The binder covers a largely nonpolar patch on a response regulator from Fundidesulfovibrio, formed by one face of a helix and the strand beside it, with charged residues around the rim. All structures and effects on binding described here come from computational prediction, not from laboratory tests.

Target sequence: MLNVLTVDDDEVTQFHANQLLQPLGRVRMAYSGMDAVARVKESLASGDGYHLIFMDVMMPGLDGLTTVREIVHCYNESRIPLEQRPKIIMLSSVEERDTKIDALYACGADHYMTKPLDSELLAVFLGALGMLPPGGLGPAPASASEPDGGAQADDGACAEDELKSA

Starting binder sequence: SYAAAIAGHRALAALLKRHPDDPNAADMIAFGVRAMQEAIRRVDEAGDDSPEGREFKRQAREILREYFEMMDRNPDFTPEEKERLRREGQ

Computed backbone of the complex, before any changes:
Amino acid sequence: MLNVLTVDDDEVTQFHANQLLQPLGRVRMAYSGMDAVARVKESLASGDGYHLIFMDVMMPGLDGLTTVREIVHCYNESRIPLEQRPKIIMLSSVEERDTKIDALYACGADHYMTKPLDSELLAVFLGALGMLPPGGLGPAPASASEPDGGAQADDGACAEDELKSA
Amino acid sequence: SYAAAIAGHRALAALLKRHPDDPNAADMIAFGVRAMQEAIRRVDEAGDDSPEGREFKRQAREILREYFEMMDRNPDFTPEEKERLRREGQ
Repeated sequence: MLNVLTVDDDEVTQFHANQLLQPLGRVRMAYSGMDAVARVKESLASGDGYHLIFMDVMMPGLDGLTTVREIVHCYNESRIPLEQRPKIIMLSSVEERDTKIDALYACGADHYMTKPLDSELLAVFLGALGMLPPGGLGPAPASASEPDGGAQADDGACAEDELKSA
Repeated sequence: SYAAAIAGHRALAALLKRHPDDPNAADMIAFGVRAMQEAIRRVDEAGDDSPEGREFKRQAREILREYFEMMDRNPDFTPEEKERLRREGQ
């Protein structure tokens, strides 16, 4: 069971990440760089450390690169051995990747992936890291799972249409 | 375990072969190269010359060759980067 931190100011992205990552274990969310640093400090104080951090590059206020540098500083100050530190995966658009890749790795991050997260690639990559549970990742974010060709809803409790209001 | 690490990297290499134009391909190939080089190095440093350790290194070298082939064909690597990644494992 892993402790996972997802850092992104966008609530939709956080919801998507949470759905995919739930099978890993405990997924905590931070909506800013400052919030992420605070959560890392809390985990160090409690001794219940993170195994994975997904860090969005572009955030208002404290951006992802600066946030990672602060997080690495926290682990250095607490003298946490490298093998006990989380893997830090930066998330960025393809365009940001092309202009920032050297800075992304220089900040102390371990890996980089483009958004949106591809569930198949993420699962295989986590498997290569030795971090994938036997059942794999959670389902992809809901879209219309099938063409709505039949009025076959048999239970009203499951007929929630909020996902289609976009 | 040795078997889990090998299985994971075989799956990653297979996925990247199917999707060579994936915008993540170069980053994942570089990850795979470094991971296989480090895995071989750690077996050597541990002095593990058991049949399991030898078989692991054989499989890791096989997967490493696959990653190098993908690296050589991927346009996002400069010749300098290719050479650097090969040398890092020596």

At the start, the binder's first helix rests H9, L12 and L15 against the target helix that runs through E120, V124 and A128, and binder R18 forms a salt bridge with target E120. From the binder's second helix, N24 hydrogen bonds to target T114, D27 pairs with target R97, and M28 and F31 touch target F125. Each variant is built on the current lead and compared with it.

## Variant 1: D27S/E52A

D27S/E52A is evaluated for its effect on binding, and the predicted call is favorable. Binder D27 gives up its salt bridge with target R97, and the smaller, neutral serine lies against target Y112 and hydrogen bonds to its backbone. R97 finds a new partner in binder D76. Position 52, in the binder's third helix, has no stable target contact before or after. The new polar contacts are a plausible source of the gain, though neither replacement is tested alone. Both enter the lead.

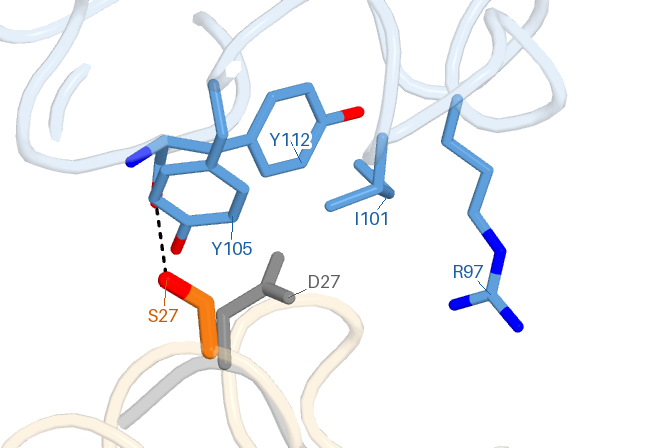
D27S is shown with target R97, I101, Y105 and Y112, with the old side chain in gray, the new one in orange and target residues in blue. These views use one predicted model apiece and draw its polar contacts as dashes; the text follows the consensus of the predictions, so the two can differ.

## Variant 2: F31L

Against the current lead, F31L is predicted to bind far more weakly. Binder F31 sits among target H111, F125, A128 and L129, bridging the strand and the helix. With leucine there, no reliable binding pose emerges. Leucine is nonpolar but smaller and lacks a flat ring, which suggests that hydrophobicity alone is not enough here. The lead keeps F31.

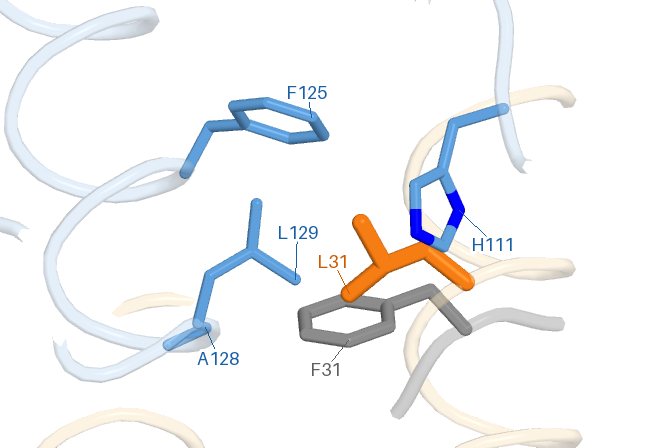
F31L is shown with target H111, F125, A128 and L129.

## Variant 3: F31I

It seems from the prediction that F31I, placed in the current lead, is highly unfavorable to binding. The complex again cannot be modelled with confidence. Isoleucine branches close to the backbone and probably cannot span the space between target H111 and F125 as the ring does. It is not carried forward.

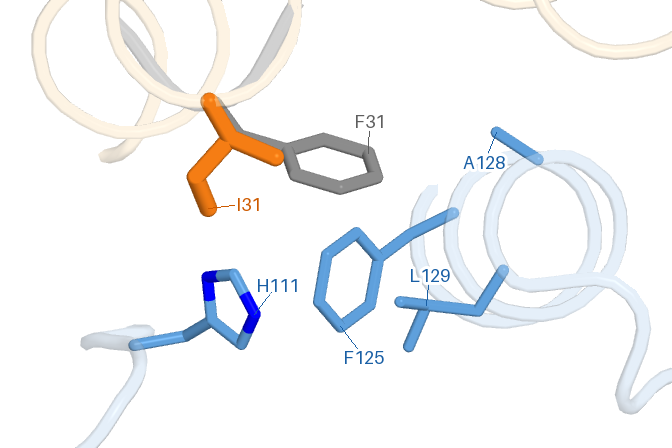
F31I, laid onto the earlier design's pose, is shown with target H111, F125, A128 and L129.

## Variant 4: L12E/L15F/F31M

For L12E/L15F/F31M, predicted binding is much lower. In the lead, binder L12 touches target V124, and L15 lies across target E120, L121 and V124. The variant has no dependable pose. It puts a charge against a nonpolar valine, enlarges position 15 and trades the F31 ring for a flexible chain, and these effects cannot be separated. The lead is unchanged.

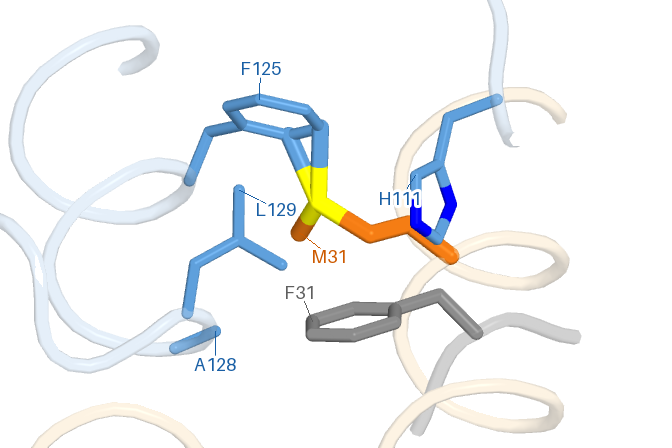
F31M is shown with target H111, F125, A128 and L129.

## Variant 5: D22N/P23A/M28A

The computed verdict on D22N/P23A/M28A is strongly unfavorable. In the binder's loop, N22 gains a hydrogen bond to target D118. A23 makes backbone hydrogen bonds to target R97 and T114 but loses the proline's packing against V94 and R97. In the second helix, A28 only grazes target L121, where methionine covers both L121 and F125. The binder shifts, and its N24 loses a hydrogen bond to target T114. The added polar contacts apparently do not make up for the lost packing, and all three replacements are dropped.

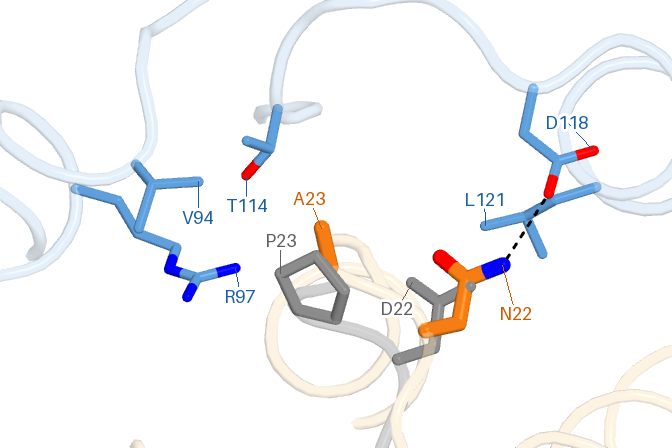
P23A and D22N are shown with target V94, R97, T114, D118 and L121.

## Variant 6: G8F/F31L

Compared with the current lead, G8F/F31L is expected to bind far more weakly. Binder G8 lies just within reach of target V124, G127 and A128, and the variant cannot be placed reliably. F31L does the same alone, so this shows only that a ring at position 8 does not rescue it. Neither replacement is kept.

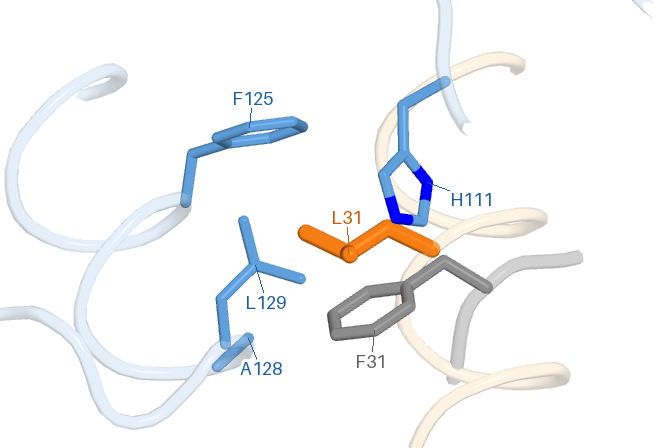
F31L is shown with target H111, F125, A128 and L129.

## Variant 7: G8A/K17Q/S27H

In the model, G8A/K17Q/S27H appears favorable to binding. The methyl group of binder A8 settles against target G127 and A128, where small residues allow the helices to approach closely. Binder H27 keeps the serine's contacts with target Y112, and its ring also packs against and hydrogen bonds to target H111. Position 17 has no lasting target contact in either form.

Elsewhere, binder A11 now touches target V124, binder M28 reaches target M113, and the backbone of binder P23 hydrogen bonds to target R97. A closer fit along both helices may explain the gain, although no single replacement can be credited. All three join the lead.

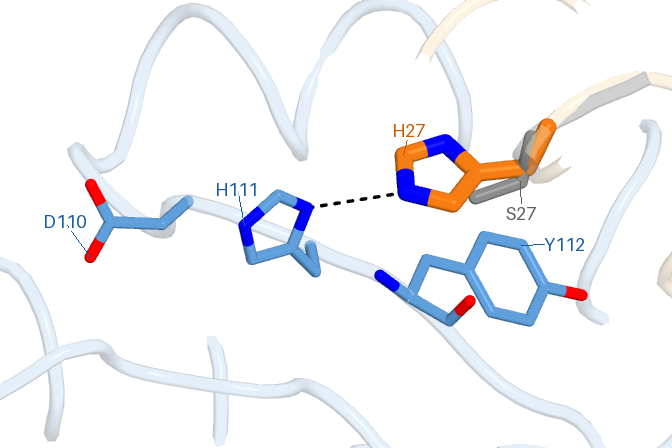
S27H is shown with target D110, H111 and Y112.

## Variant 8: L15W

For L15W, modelled binding is higher. In the current lead, binder L15 touches target E120 and L121. Tryptophan keeps both and extends to V124, while binder M28 gains contact with target L121. The broad indole ring probably covers more of the nonpolar face of the target helix. W15 is carried forward.

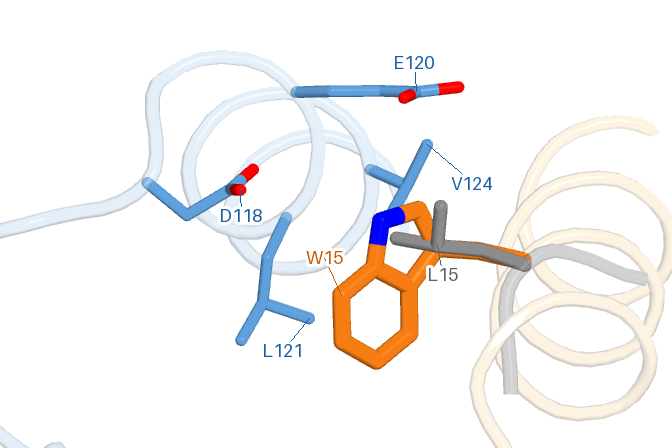
L15W is shown with target D118, E120, L121 and V124.

## Variant 9: L12M/N24L/F31E

When L12M/N24L/F31E is evaluated, the predicted call is very unfavorable. In the lead, binder N24 hydrogen bonds to both the side chain and backbone of target T114, which a leucine side chain cannot do. The variant also puts a charge in the largely nonpolar site of binder F31 and alters the residue facing target V124. No credible pose results, and the cause cannot be narrowed to one replacement. The lead stays.

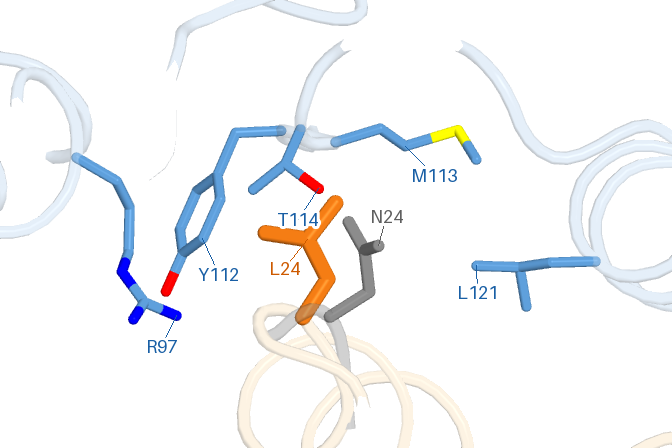
N24L, laid onto the earlier design's pose, is shown with target R97, Y112, M113, T114 and L121.

## Variant 10: F31W

Relative to the current lead, F31W is predicted to bind much more weakly. Binder W31 still touches target H111, F125 and A128 but not L129. The binder moves, and its W15 comes off target V124. The larger ring probably cannot seat as phenylalanine does, so the site seems to select for shape as well as aromatic character. F31 remains.

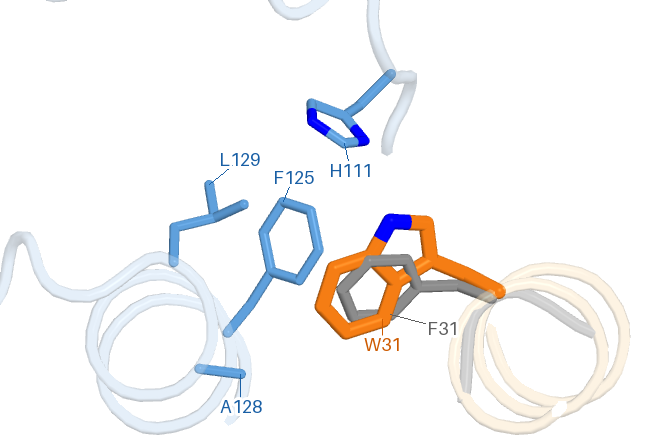
F31W is shown with target H111, F125, A128 and L129, with the old binder laid onto the new pose.

## Variant 11: A8I

Placed in the current lead, A8I seems highly unfavorable to predicted binding. Binder I8 adds target V124 to the G127 and A128 contacts of alanine, but the pose changes. Binder H9 leaves target A128, and binder N24 loses a hydrogen bond to target T114. Binder W15 trades target V124 for packing and a hydrogen bond at D118. The branched side chain likely acts as a wedge between closely spaced helices. The lead keeps A8.

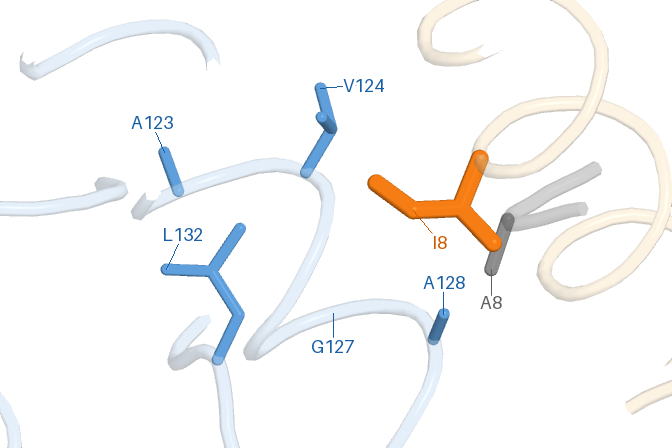
A8I is shown with target A123, V124, G127, A128 and L132.

## Variant 12: L12I/R18Q/F31Y

For L12I/R18Q/F31Y, computed binding is far lower. Binder I12 and Y31 touch the same target residues as the side chains they replace, while neutral Q18 loses the salt bridge to target E120. Binder W15 loses target V124, and binder M28 exchanges target M113 for H111. The missing charge pair, the tyrosine hydroxyl in a snug site and the altered branching at position 12 could each contribute. None is kept.

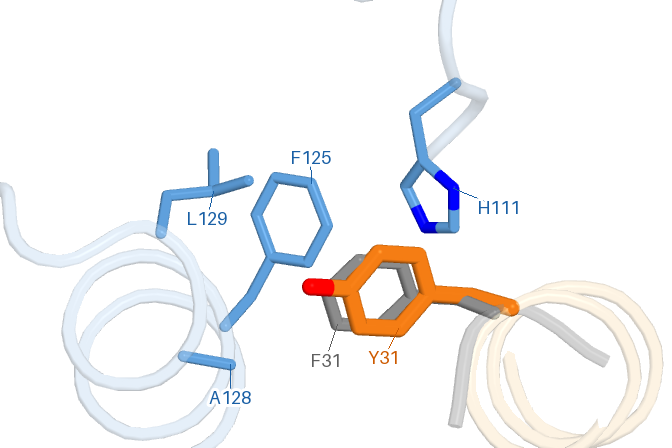
F31Y is shown with target H111, F125, A128 and L129.

## Variant 13: L12A/N24A/D76N

The predicted call on L12A/N24A/D76N is strongly unfavorable. Alanines remove most of the binder side chain facing target V124 and the amide that bonds to target T114. Binder D76, in a loop, by now only brushes target R97. The variant has no well-defined pose, plausibly because both helices lose contacts at once. The lead is unchanged.

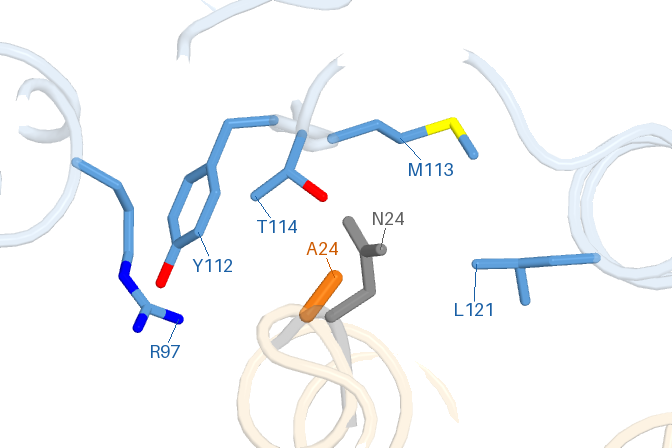
N24A, laid onto the earlier design's pose, is shown with target R97, Y112, M113, T114 and L121.

## Variant 14: A11M/N24L

Against the current lead, A11M/N24L is modelled as a far weaker binder. No trustworthy pose is found. Methionine may crowd the spot where binder A11 meets target V124, and leucine again removes the side-chain hydrogen bonding to target T114. Each variant that replaces binder N24 also changes something else, so its importance is likely but not isolated. Both replacements are dropped.

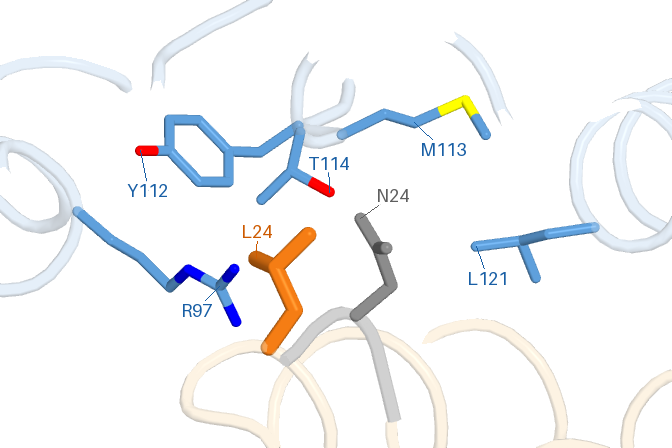
N24L is shown with target R97, Y112, M113, T114 and L121.

## Variant 15: F31E

The prediction suggests that F31E alone is very unfavorable to binding. Binder E31 makes only glancing contact with target H111 and none with F125, A128 or L129. The binder shifts, and its N24 no longer packs against target T114. A carboxylate is costly to bury, which probably keeps it out of the site the ring fills. The lead keeps F31.

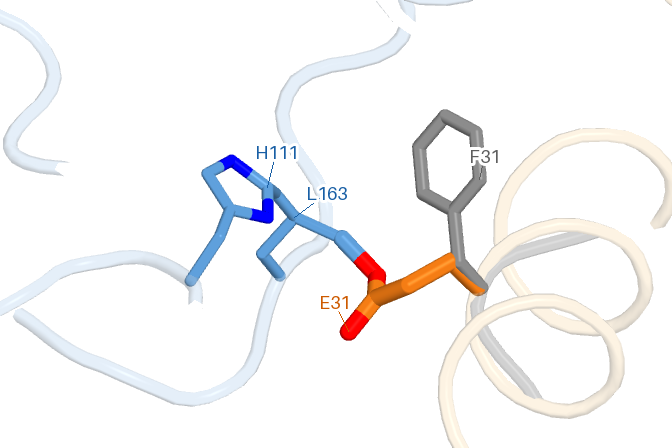
F31E is shown with target H111 and L163, with the old binder laid onto the new pose.

## The final design

The best design is variant 8, which differs from the start by G8A/L15W/K17Q/D27H/E52A. It is predicted to bind far better than the starting binder, and its interface is modelled with confidence.

Final binder sequence: SYAAAIAAHRALAAWLQRHPDDPNAAHMIAFGVRAMQEAIRRVDEAGDDSPAGREFKRQAREILREYFEMMDRNPDFTPEEKERLRREGQ

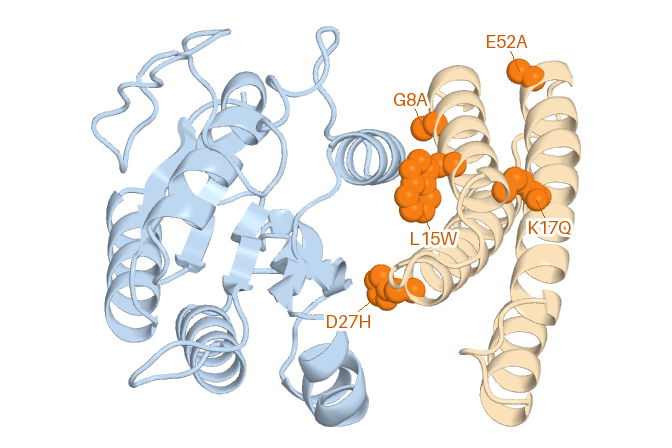
The whole final complex is shown with the target in pale blue, the binder in pale orange and the side chains that differ from the start as orange spheres.

## What the target wants from a binder

The predictions most clearly favor phenylalanine at binder position 31, among target H111, F125, A128 and L129. Leucine, isoleucine, tryptophan and glutamate each cause a large predicted loss alone, while methionine and tyrosine appear only in poorly performing combinations.

Along the target helix, the predictions favor a small binder residue at position 8, opposite G127 and A128, and a broad tryptophan at position 15, over E120, L121 and V124. The best design also keeps A11 and L12 against target V124, H9 against target A128, and R18 paired with target E120.

On the strand side, the favored design has a neutral hydrogen-bonding residue at binder position 27, with histidine reaching target H111 and Y112. Binder N24 bonds to target T114, P23 rests against target V94 and T114, and M28 covers target M113, L121 and F125. The evidence for these positions comes from combined replacements and is less direct.

The predictions argue against bulk at binder position 8, any of the tested departures from F31, and combinations that strip the amide from position 24 or shorten the nonpolar side chains at 12 and 28. New local contacts tend not to help when the rest of the binder shifts to accommodate them.